# Side-chain replacements in a minibinder for a Bacillaceae N-acetyltransferase domain-containing protein

The target is an N-acetyltransferase domain-containing protein from Bacillaceae.

Target sequence: MQTYEYIQQPKVEATIYKDDYNRRLRVDEFRGSTGSLLEYVVNAAETNRFEKIIVKAKSNQVSHFVEKGFIVEGGVNGYFRGDRAFFMSKFLTDDRRNSSYWRKEDDIIQAVQQLDKQTMEGSGFISVAGGEHAEKLADLYQEVFTLYPVPLQDPDYIKESMKNGTIFVYIEEDGRLISAASAEISFSNKNAELTDCATRSSHRKGGYMKHLLRKLEDELVKQNIFCAYTIARALSFGMNAAFHQLGYKYGGRLANNCIIFDKMEDMNIWEKDLSEG

Starting binder sequence: REEMRQEFMQKFQENFIKILQQIRQYAEENGYSEEEYQEFLEAFREEFREKYEGDEYNFGMFYKFNR

Structure prediction before any mutation:
């Protein structure tokens, strides 16, 4: 059973996610003693027979993680209000560390990094959504995503997301939304994850995704959010190519990070410092 | 709200488990060897990926697993 837990121990506070489905423990936030945190989460992972622990650490904490058998899988510059996050992982089994597709994924990244970057000009046809657009957004997402791990087909979910700071942008044609994307903001960390990009099949050749993401970047800068990132399935050439072409930097690869359908998947980190534009 | 996202994610993942159980049951009923079962399963993976794989047009699905 997947559960969020708030840990209150002597000298440490943390929020962790016990993920039975992925056999993984994720630490979302902590403050206080890194040593006390690591004692707790290693024991919890062993007790639950989890195969992976993942924690976002600051630079001054990295040596403590390494001493406990963690490795750096990647990072996002600016993730913690301007400070770099190091994705620290401990693998409790060899099979969880050893990805069957690592070489193929290396070939994909090398091919992607040879692609020319694209400059995106201003896009006056892209609008920022408000609560009044929630029903139209839900209709778009329901049409494009038959299966989706969050309830984007529910306009109340979209409205609540907007209230919590998620930015949606869209393209409209003849009163109908044809494409949209979102940026999920962490105000505590001043970063954003780019996600929820959908384009109707009839309009897929329009090249809208890169324009939507560029618009989201501009909107994030208006809110003084300078860290944008995404985590892409490592085997998806097109997805990794798109972010590279938008000027994102490869931030590392999370080995056997999550189960999608019936396979453990590796995930690539892409990140961009929006203050450099 | 975070509790509602967790419940929805669990149901989504439970659907995968049910589909995988149906595929395994079909393979057993038809006498598949382990190798034949893996080939059969790969065909379902390919259909799933073609329909729901993130690309330069549509993405977001896989990112929710990495929060």
């Amino acid at each position: 059973m997947q559960t969020y837990e708030y840990i209150q121990q002597p000298k440490v506070e943390a929020t962790i996610y016990k993920d039975d489905y992925n056999r993984r423990l994720r630490v979302d936030e902590f403050r206080g003693s890194t040593g006390s945190l690591l004692e707790y989460v290693v024991n919890a992972a062993e007790t639950n027979r989890f195969e992976k622990i993942i924690v976002k650490a600051k630079s001054n904490q990295v040596s403590h993680f390494v001493e406990k058998g963690f490795i750096v899988e990647g990072g996002v510059n600016g993730y913690f209000r301007g400070d770099r996050a190091f994705f620290m992982s401990k693998f409790l089994t060899d099979d969880r560390r050893n990805s069957s597709y690592w070489r193929k994924e290396d070939d994909i990244i090398q091919a992607v990094q040879q692609l020319d970057k694209q400059t995106m000009e201003g896009s006056g046809f892209i609008s920022v959504a408000g609560g009044e657009h929630a029903e139209k957004l839900a209709d778009l997402y329901q049409e494009v995503f038959t299966l989706y791990p969050v309830p984007l087909q529910d306009p109340d979910y979209i409205k609540e997301s907007m209230k919590n700071g998620t930015i949606f942008v869209y393209i409209e044609e003849d009163g109908r939304l044809i494409s949209a994307a979102s940026a999920e903001i962490s105000f505590s960390n001043k970063n954003a994850e780019l996600t929820d990009c959908a384009t109707r099949s009839s309009h897929r050749k329009g090249g809208y995704m890169k324009h939507l993401l560029r618009k989201l970047e501009d909107e994030l800068v208006k809110q003084n959010i300078f860290c944008a990132y995404t985590i892409a399935r490592a085997l998806s050439f097109g997805m990794n190519a798109a972010f590279h072409q938008l000027g994102y930097k490869y931030g590392g690869r999370l080995a056997n990070n999550c189960i999608i359908f019936d396979k453990m998947e590796d995930m690539n980190i892409w990140e961009k410092d929006l203050s450099e534009g | 709200r975070e509790e509602m996202r967790q419940e929805f994610m669990q149901k989504f993942q439970e659907n995968f488990i049910k589909i995988l159980q149906q595929i395994r049951q079909y393979a057993e009923e038809n006498g598949y060897s382990e190798e034949e079962y893996q080939e059969f399963l790969e065909a379902f993976r390919e259909e799933f990926r073609e329909k729901y794989e993130g690309d330069e047009y549509n993405f977001g699905m896989f990112y929710k697993f990495n929060r």

Nothing here is measured at the bench; every structure and outcome is a computed prediction.

## Round 1

The predicted binding call for Leu20Phe + Tyr63Phe + Arg67Gly is a loss. Neither this variant nor the starting design is placed reliably on the target, so contacts cannot explain the result. The starting design remains the parent sequence.

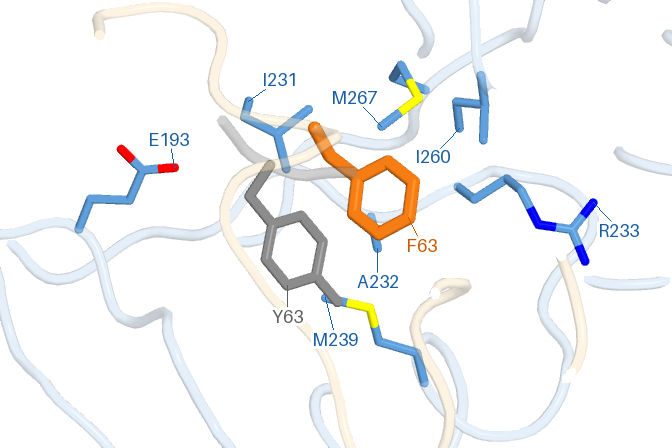
Tyr63Phe near target Glu193, Ile231 and Arg233, with the old side chain in gray, the new one in orange and target residues in blue. Only one of the repeated predictions is pictured each time, with dashes for its possible hydrogen bonds; only those that persist from model to model count as bonds in the text.

## Round 2

If Phe12Tyr is introduced, binding is expected to stay about the same. The replacement adds a hydroxyl to a ring in binder helix 1, but the binding mode is still uncertain, and it is not kept.

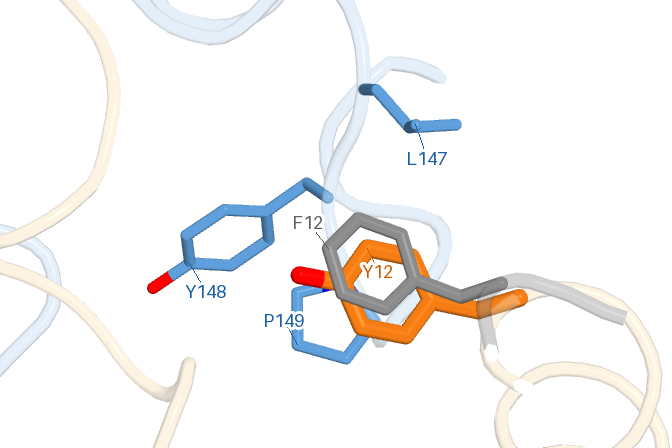
Phe12Tyr with target Leu147, Tyr148 and Pro149.

## Round 3

The Phe8Ser + Phe65Leu variant is predicted to be a far better binder than the parent sequence, and takes its place. The binder now has a defined position. In helix 1, Ser8 rests against target Val150 and Pro151. In helix 3, Leu65 touches target Cys258, and its backbone hydrogen-bonds to target Arg24. Smaller side chains may let the helices settle onto the surface, though neither replacement can be credited alone.

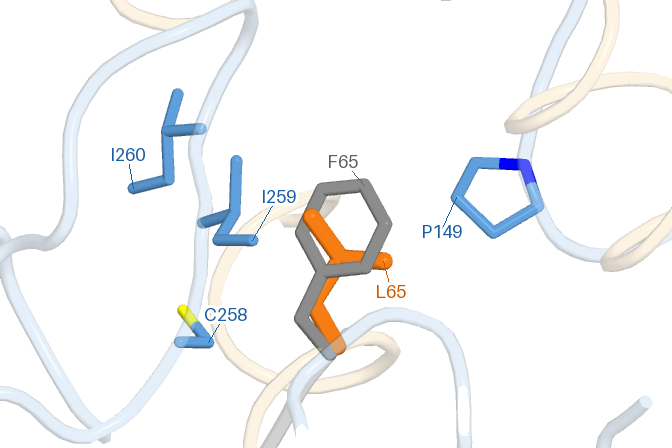
Phe65Leu with target Pro149, Cys258 and Ile260.

## Round 4

For Asn66Leu, the computed binding call is a loss. Asn66 in helix 3 hydrogen-bonds to target Asn257 while lying against target Ile231, Cys258 and Met267. With leucine the binder shifts: the new residue meets target Tyr21, Cys258 and Ile260, and helix 1 loses contacts with target Pro149 and Val150. The polar amide probably helps hold the binder in register, and Asn66 stays.

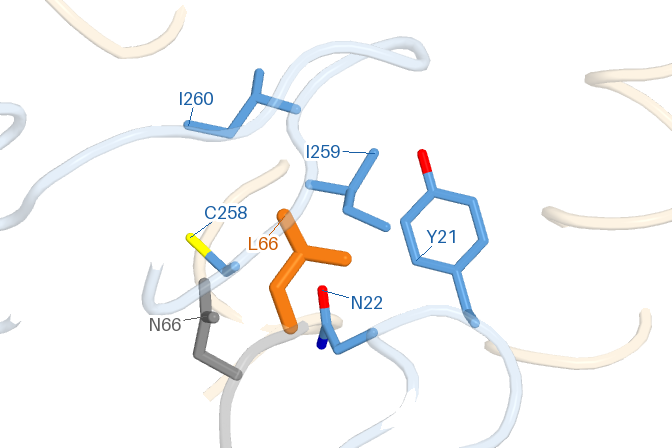
Asn66Leu with target Tyr21, Cys258 and Ile260, the old binder superimposed on the new pose.

## Round 5

If Arg45Tyr + Arg49Gln + Phe62Trp is introduced, predicted binding weakens sharply. In the parent sequence, Arg45 of helix 2 forms a salt bridge with target Asp262, Arg49 lies against target Arg233, and Phe62 of helix 3 fits among target Arg233, Ile260 and Met267. The variant has no reliable placement and is dropped. A lost salt bridge or an oversized ring could be responsible, but the effects cannot be separated.

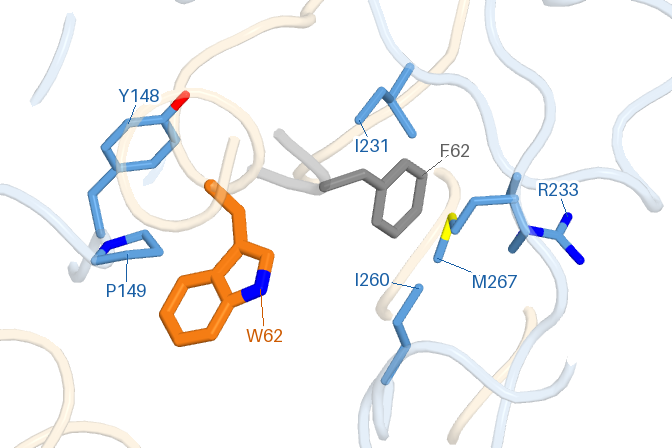
Phe62Trp with target Arg233, Ile260 and Met267, the variant superimposed on the earlier design's pose.

## Round 6

The Tyr57Leu variant is modelled as a worse binder than the parent sequence. Tyr57, in the loop between helices 2 and 3, lies along target Thr199 and Arg204, and its backbone hydrogen-bonds to that threonine. Leucine turns to target Met209 and Met239 instead. A purely hydrophobic side chain seems to draw the loop away from its polar partners, so Tyr57 is retained.

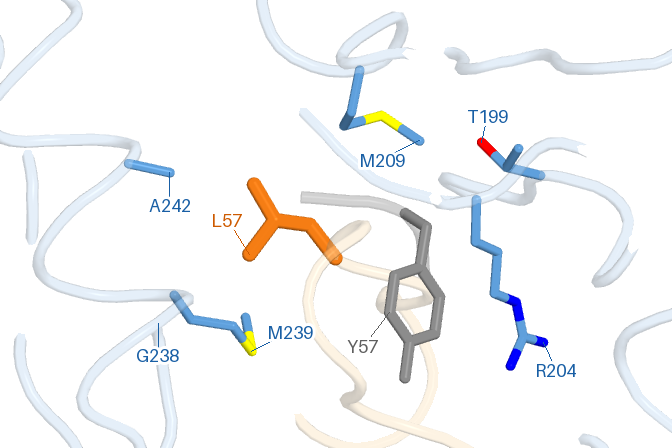
Tyr57Leu with target Thr199, Arg204, Met209 and Met239.

## Round 7

The call for Met4Arg + Glu56Arg is a predicted loss of binding. In helix 1, position 4 trades contact with target Pro151 for a salt bridge to target Asp154. In the loop, position 56 gives up a salt bridge to target Lys210 and a backbone hydrogen bond to target Met209. Arg56 bonds to target Gln245 but brings positive charge close to that lysine. Repulsion is a plausible cause, although it is not isolated. Neither replacement is kept.

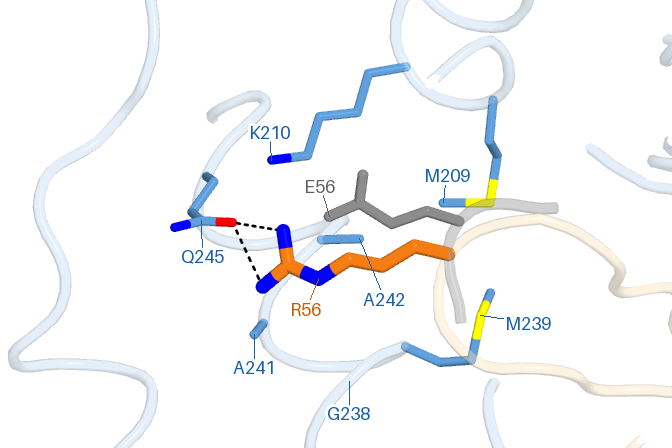
Glu56Arg with target Met209, Lys210 and Gln245.

## Round 8

With Arg5Glu, binding is expected to weaken greatly. Arg5 in helix 1 stretches across target Val150 and Tyr157 and hydrogen-bonds to the tyrosine. Glutamate is shorter and oppositely charged, and the variant no longer finds a dependable position. This suggests that Arg5 is an anchor, and it stays.

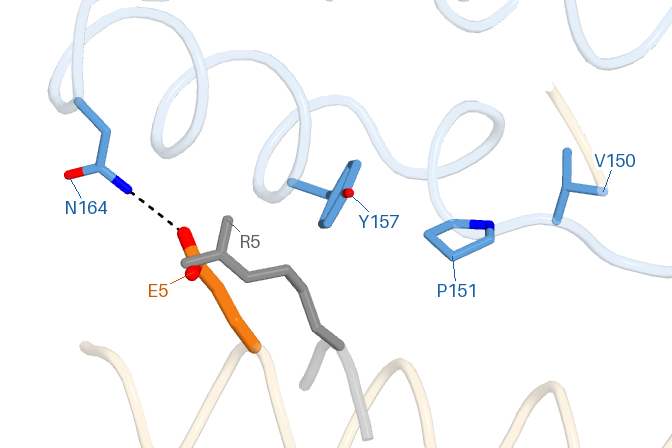
Arg5Glu with target Val150, Pro151 and Tyr157.

## Round 9

The Tyr63Ser variant is predicted to bind better than the parent sequence and is carried forward. Tyr63 in helix 3 contacts target Glu193 and Ile231 and hydrogen-bonds to target Tyr229. Serine bonds instead to target Glu193 and Thr195, so a compact hydroxyl appears to suit this polar spot. Helix 1 also gains contacts, while salt bridges from binder Arg45 and Glu53 are lost.

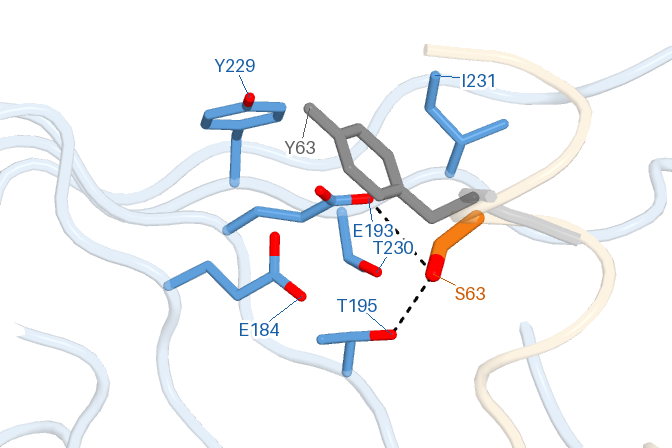
Tyr63Ser with target Glu193, Thr195, Tyr229 and Ile231.

## Round 10

The modelled binding call for Phe44Lys is a loss. Phe44 in helix 2 sits against target Phe261, which lysine only grazes. Binder Arg45 regains its salt bridge to target Asp262, but several helix 1 contacts disappear. Poorer cover of the target's aromatic ring is a likely cost, and the parent sequence stands.

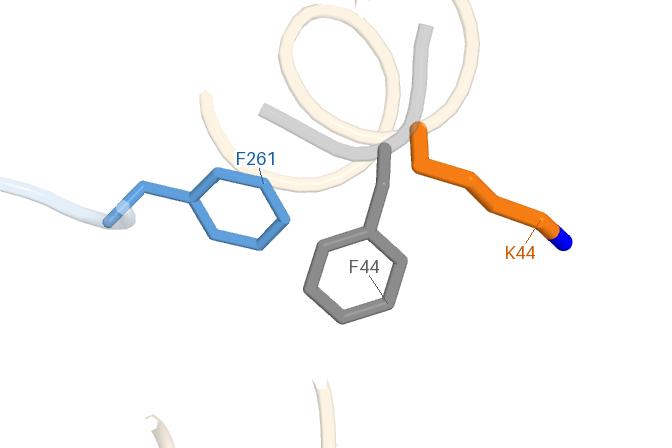
Phe44Lys with target Phe261.

## Round 11

If Phe16Ile is introduced, binding is predicted to improve. Phe16 in helix 1 touches target Tyr21, Ile260 and Phe261, and isoleucine keeps the latter two. Binder Phe12 and Met61 now reach target Ile260 as well, suggesting that the smaller hydrophobic side chain lets its neighbours close in. Ile16 joins the parent sequence.

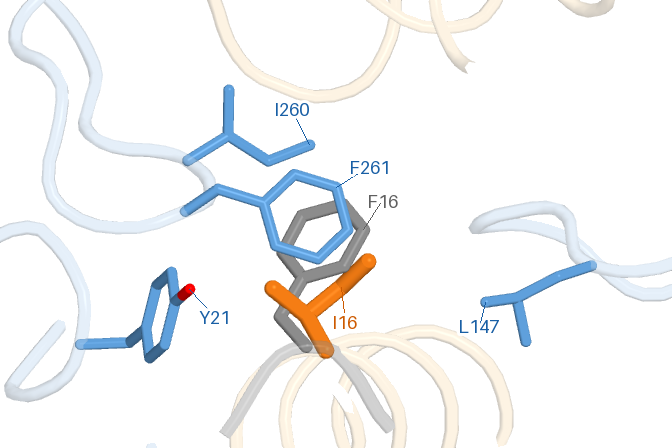
Phe16Ile with target Tyr21, Ile260 and Phe261.

## Round 12

The Arg1Leu variant is computed to be about as good a binder as the parent sequence. At the binder's N-terminus, arginine touches target Glu160, while leucine also reaches target Tyr157, Ser161 and Asn164. Binder Met4 loses contact with target Pro151. The broader footprint brings no clear benefit, and the variant is set aside.

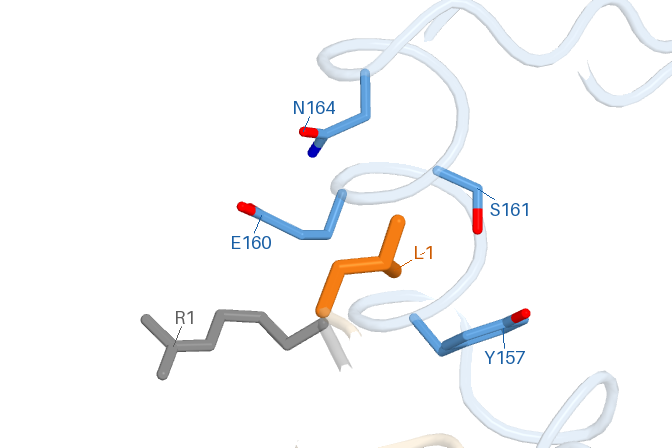
Arg1Leu with target Tyr157, Glu160, Ser161 and Asn164.

## Round 13

For Asp55Tyr, the predicted binding call is a loss. Asp55 in the binder loop sits against target Gly238 and hydrogen-bonds to target Ser236 and the backbone of target Met239. Tyrosine touches target Gly238 and Ala242 but makes neither bond. A carboxylate probably suits this start of a target helix better than a bulky ring, and Asp55 stays.

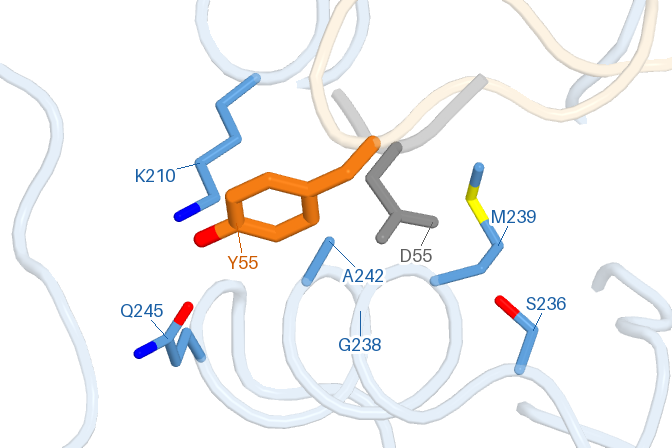
Asp55Tyr with target Ser236, Gly238, Met239 and Ala242.

## Round 14

If Arg1Leu + Phe44Arg + Arg49Ile is introduced, binding is expected to improve, and all three enter the parent sequence. Leu1 spreads along the target helix as in round 12. Arg44, unlike the earlier lysine, stays against target Phe261. Ile49 keeps contact with target Arg233 and removes a nearby like charge, at the price of a salt bridge to target Glu265.

Because Arg1Leu alone makes little difference, the gain probably involves the helix 2 replacements. Relief of repulsion is one possibility, but no variant isolates it.

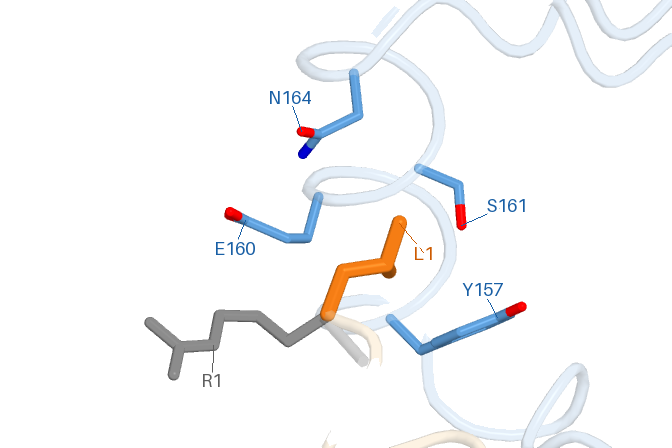
Arg1Leu in the combined variant, with target Tyr157, Glu160, Ser161 and Asn164.

## Round 15

The Asp55Glu variant is predicted to bind about as well as the parent sequence. In this background Asp55 only touches target Gly238, without its earlier hydrogen bonds, and glutamate adds contact with target Met239. The site seems to accept either acid. Asp55 is retained.

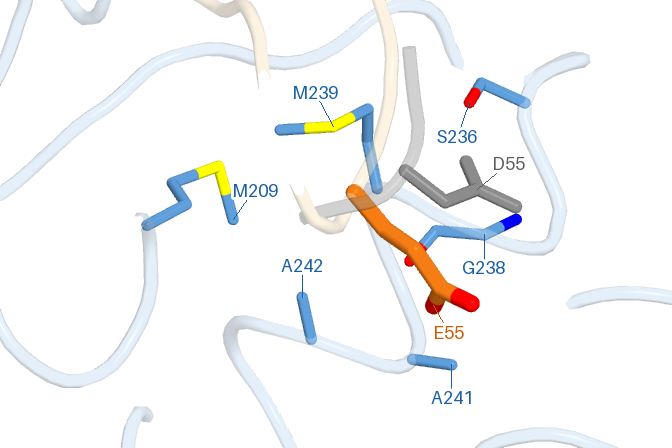
Asp55Glu with target Ser236, Gly238 and Met239.

## Round 16

The computed binding call for Gln10Lys + Tyr57Asp is essentially no change. Gln10 in helix 1 only brushes target Met1 and Gln2, and lysine finds no lasting partner. Asp57 keeps a hydrogen bond from its backbone to target Thr199, forms a salt bridge with target Arg204 and bonds to the backbone of target Lys205. These polar contacts may make up for the missing ring in a way leucine does not. The pair is not carried forward.

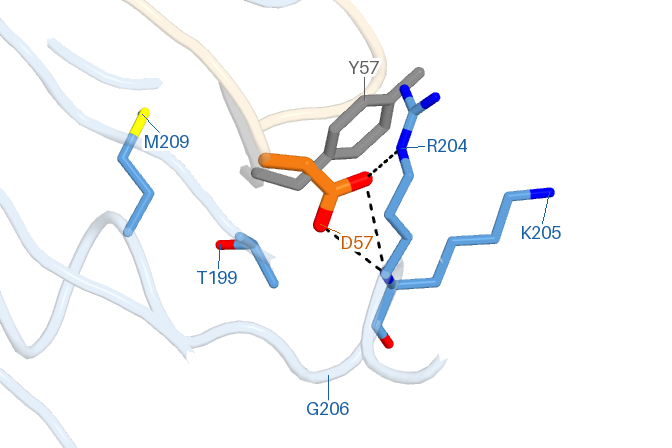
Tyr57Asp with target Thr199, Arg204 and Lys205.

## What the predictions favor

The best design is the round 14 variant, which carries Arg1Leu + Phe8Ser + Phe16Ile + Phe44Arg + Arg49Ile + Tyr63Ser + Phe65Leu. It ranks far above the start, and its interface is confidently predicted.

Final binder sequence: LEEMRQESMQKFQENIIKILQQIRQYAEENGYSEEEYQEFLEARREEFIEKYEGDEYNFGMFSKLNR

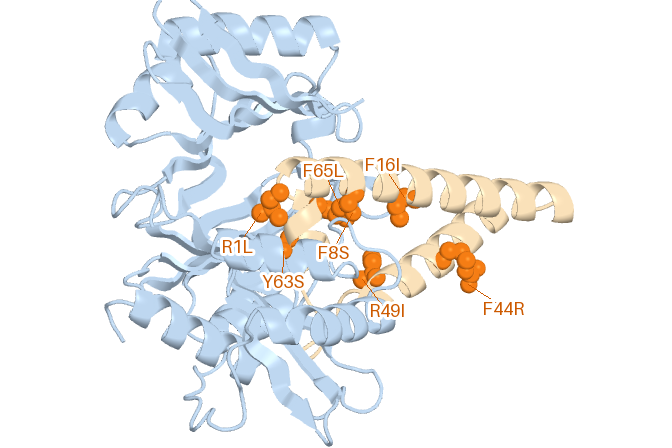
The whole final complex, with the target in pale blue, the binder in pale orange and side chains that differ from the start as orange spheres.

In binder helix 1, the predictions favor arginine at position 5, which in the final model meets target Val150 and Tyr157 and pairs with target Glu184. Isoleucine is preferred to phenylalanine at position 16, beside target Phe261, and position 44 in helix 2 appears to need a side chain that stays against the same ring.

In helix 3, they favor compact hydrogen-bonding residues: Ser63 facing target Thr195, and Asn66 facing target Asn257. Binder Ser8 and Leu65 are strongly favored over two phenylalanines, though only tested as a pair. Uncharged Ile49 beside target Arg233 likewise has support only within a combination.

In the binder loop, they favor an acid at position 55, probably glutamate at 56 opposite target Lys210, and a residue at 57 that preserves contact with target Thr199 and Arg204, as tyrosine and aspartate do.

The predictions argue against reversing the charge of binder Arg5, placing a bulky ring at position 55, and putting leucine at positions 57 or 66, where new hydrophobic contacts appear not to repay the lost hydrogen bonds.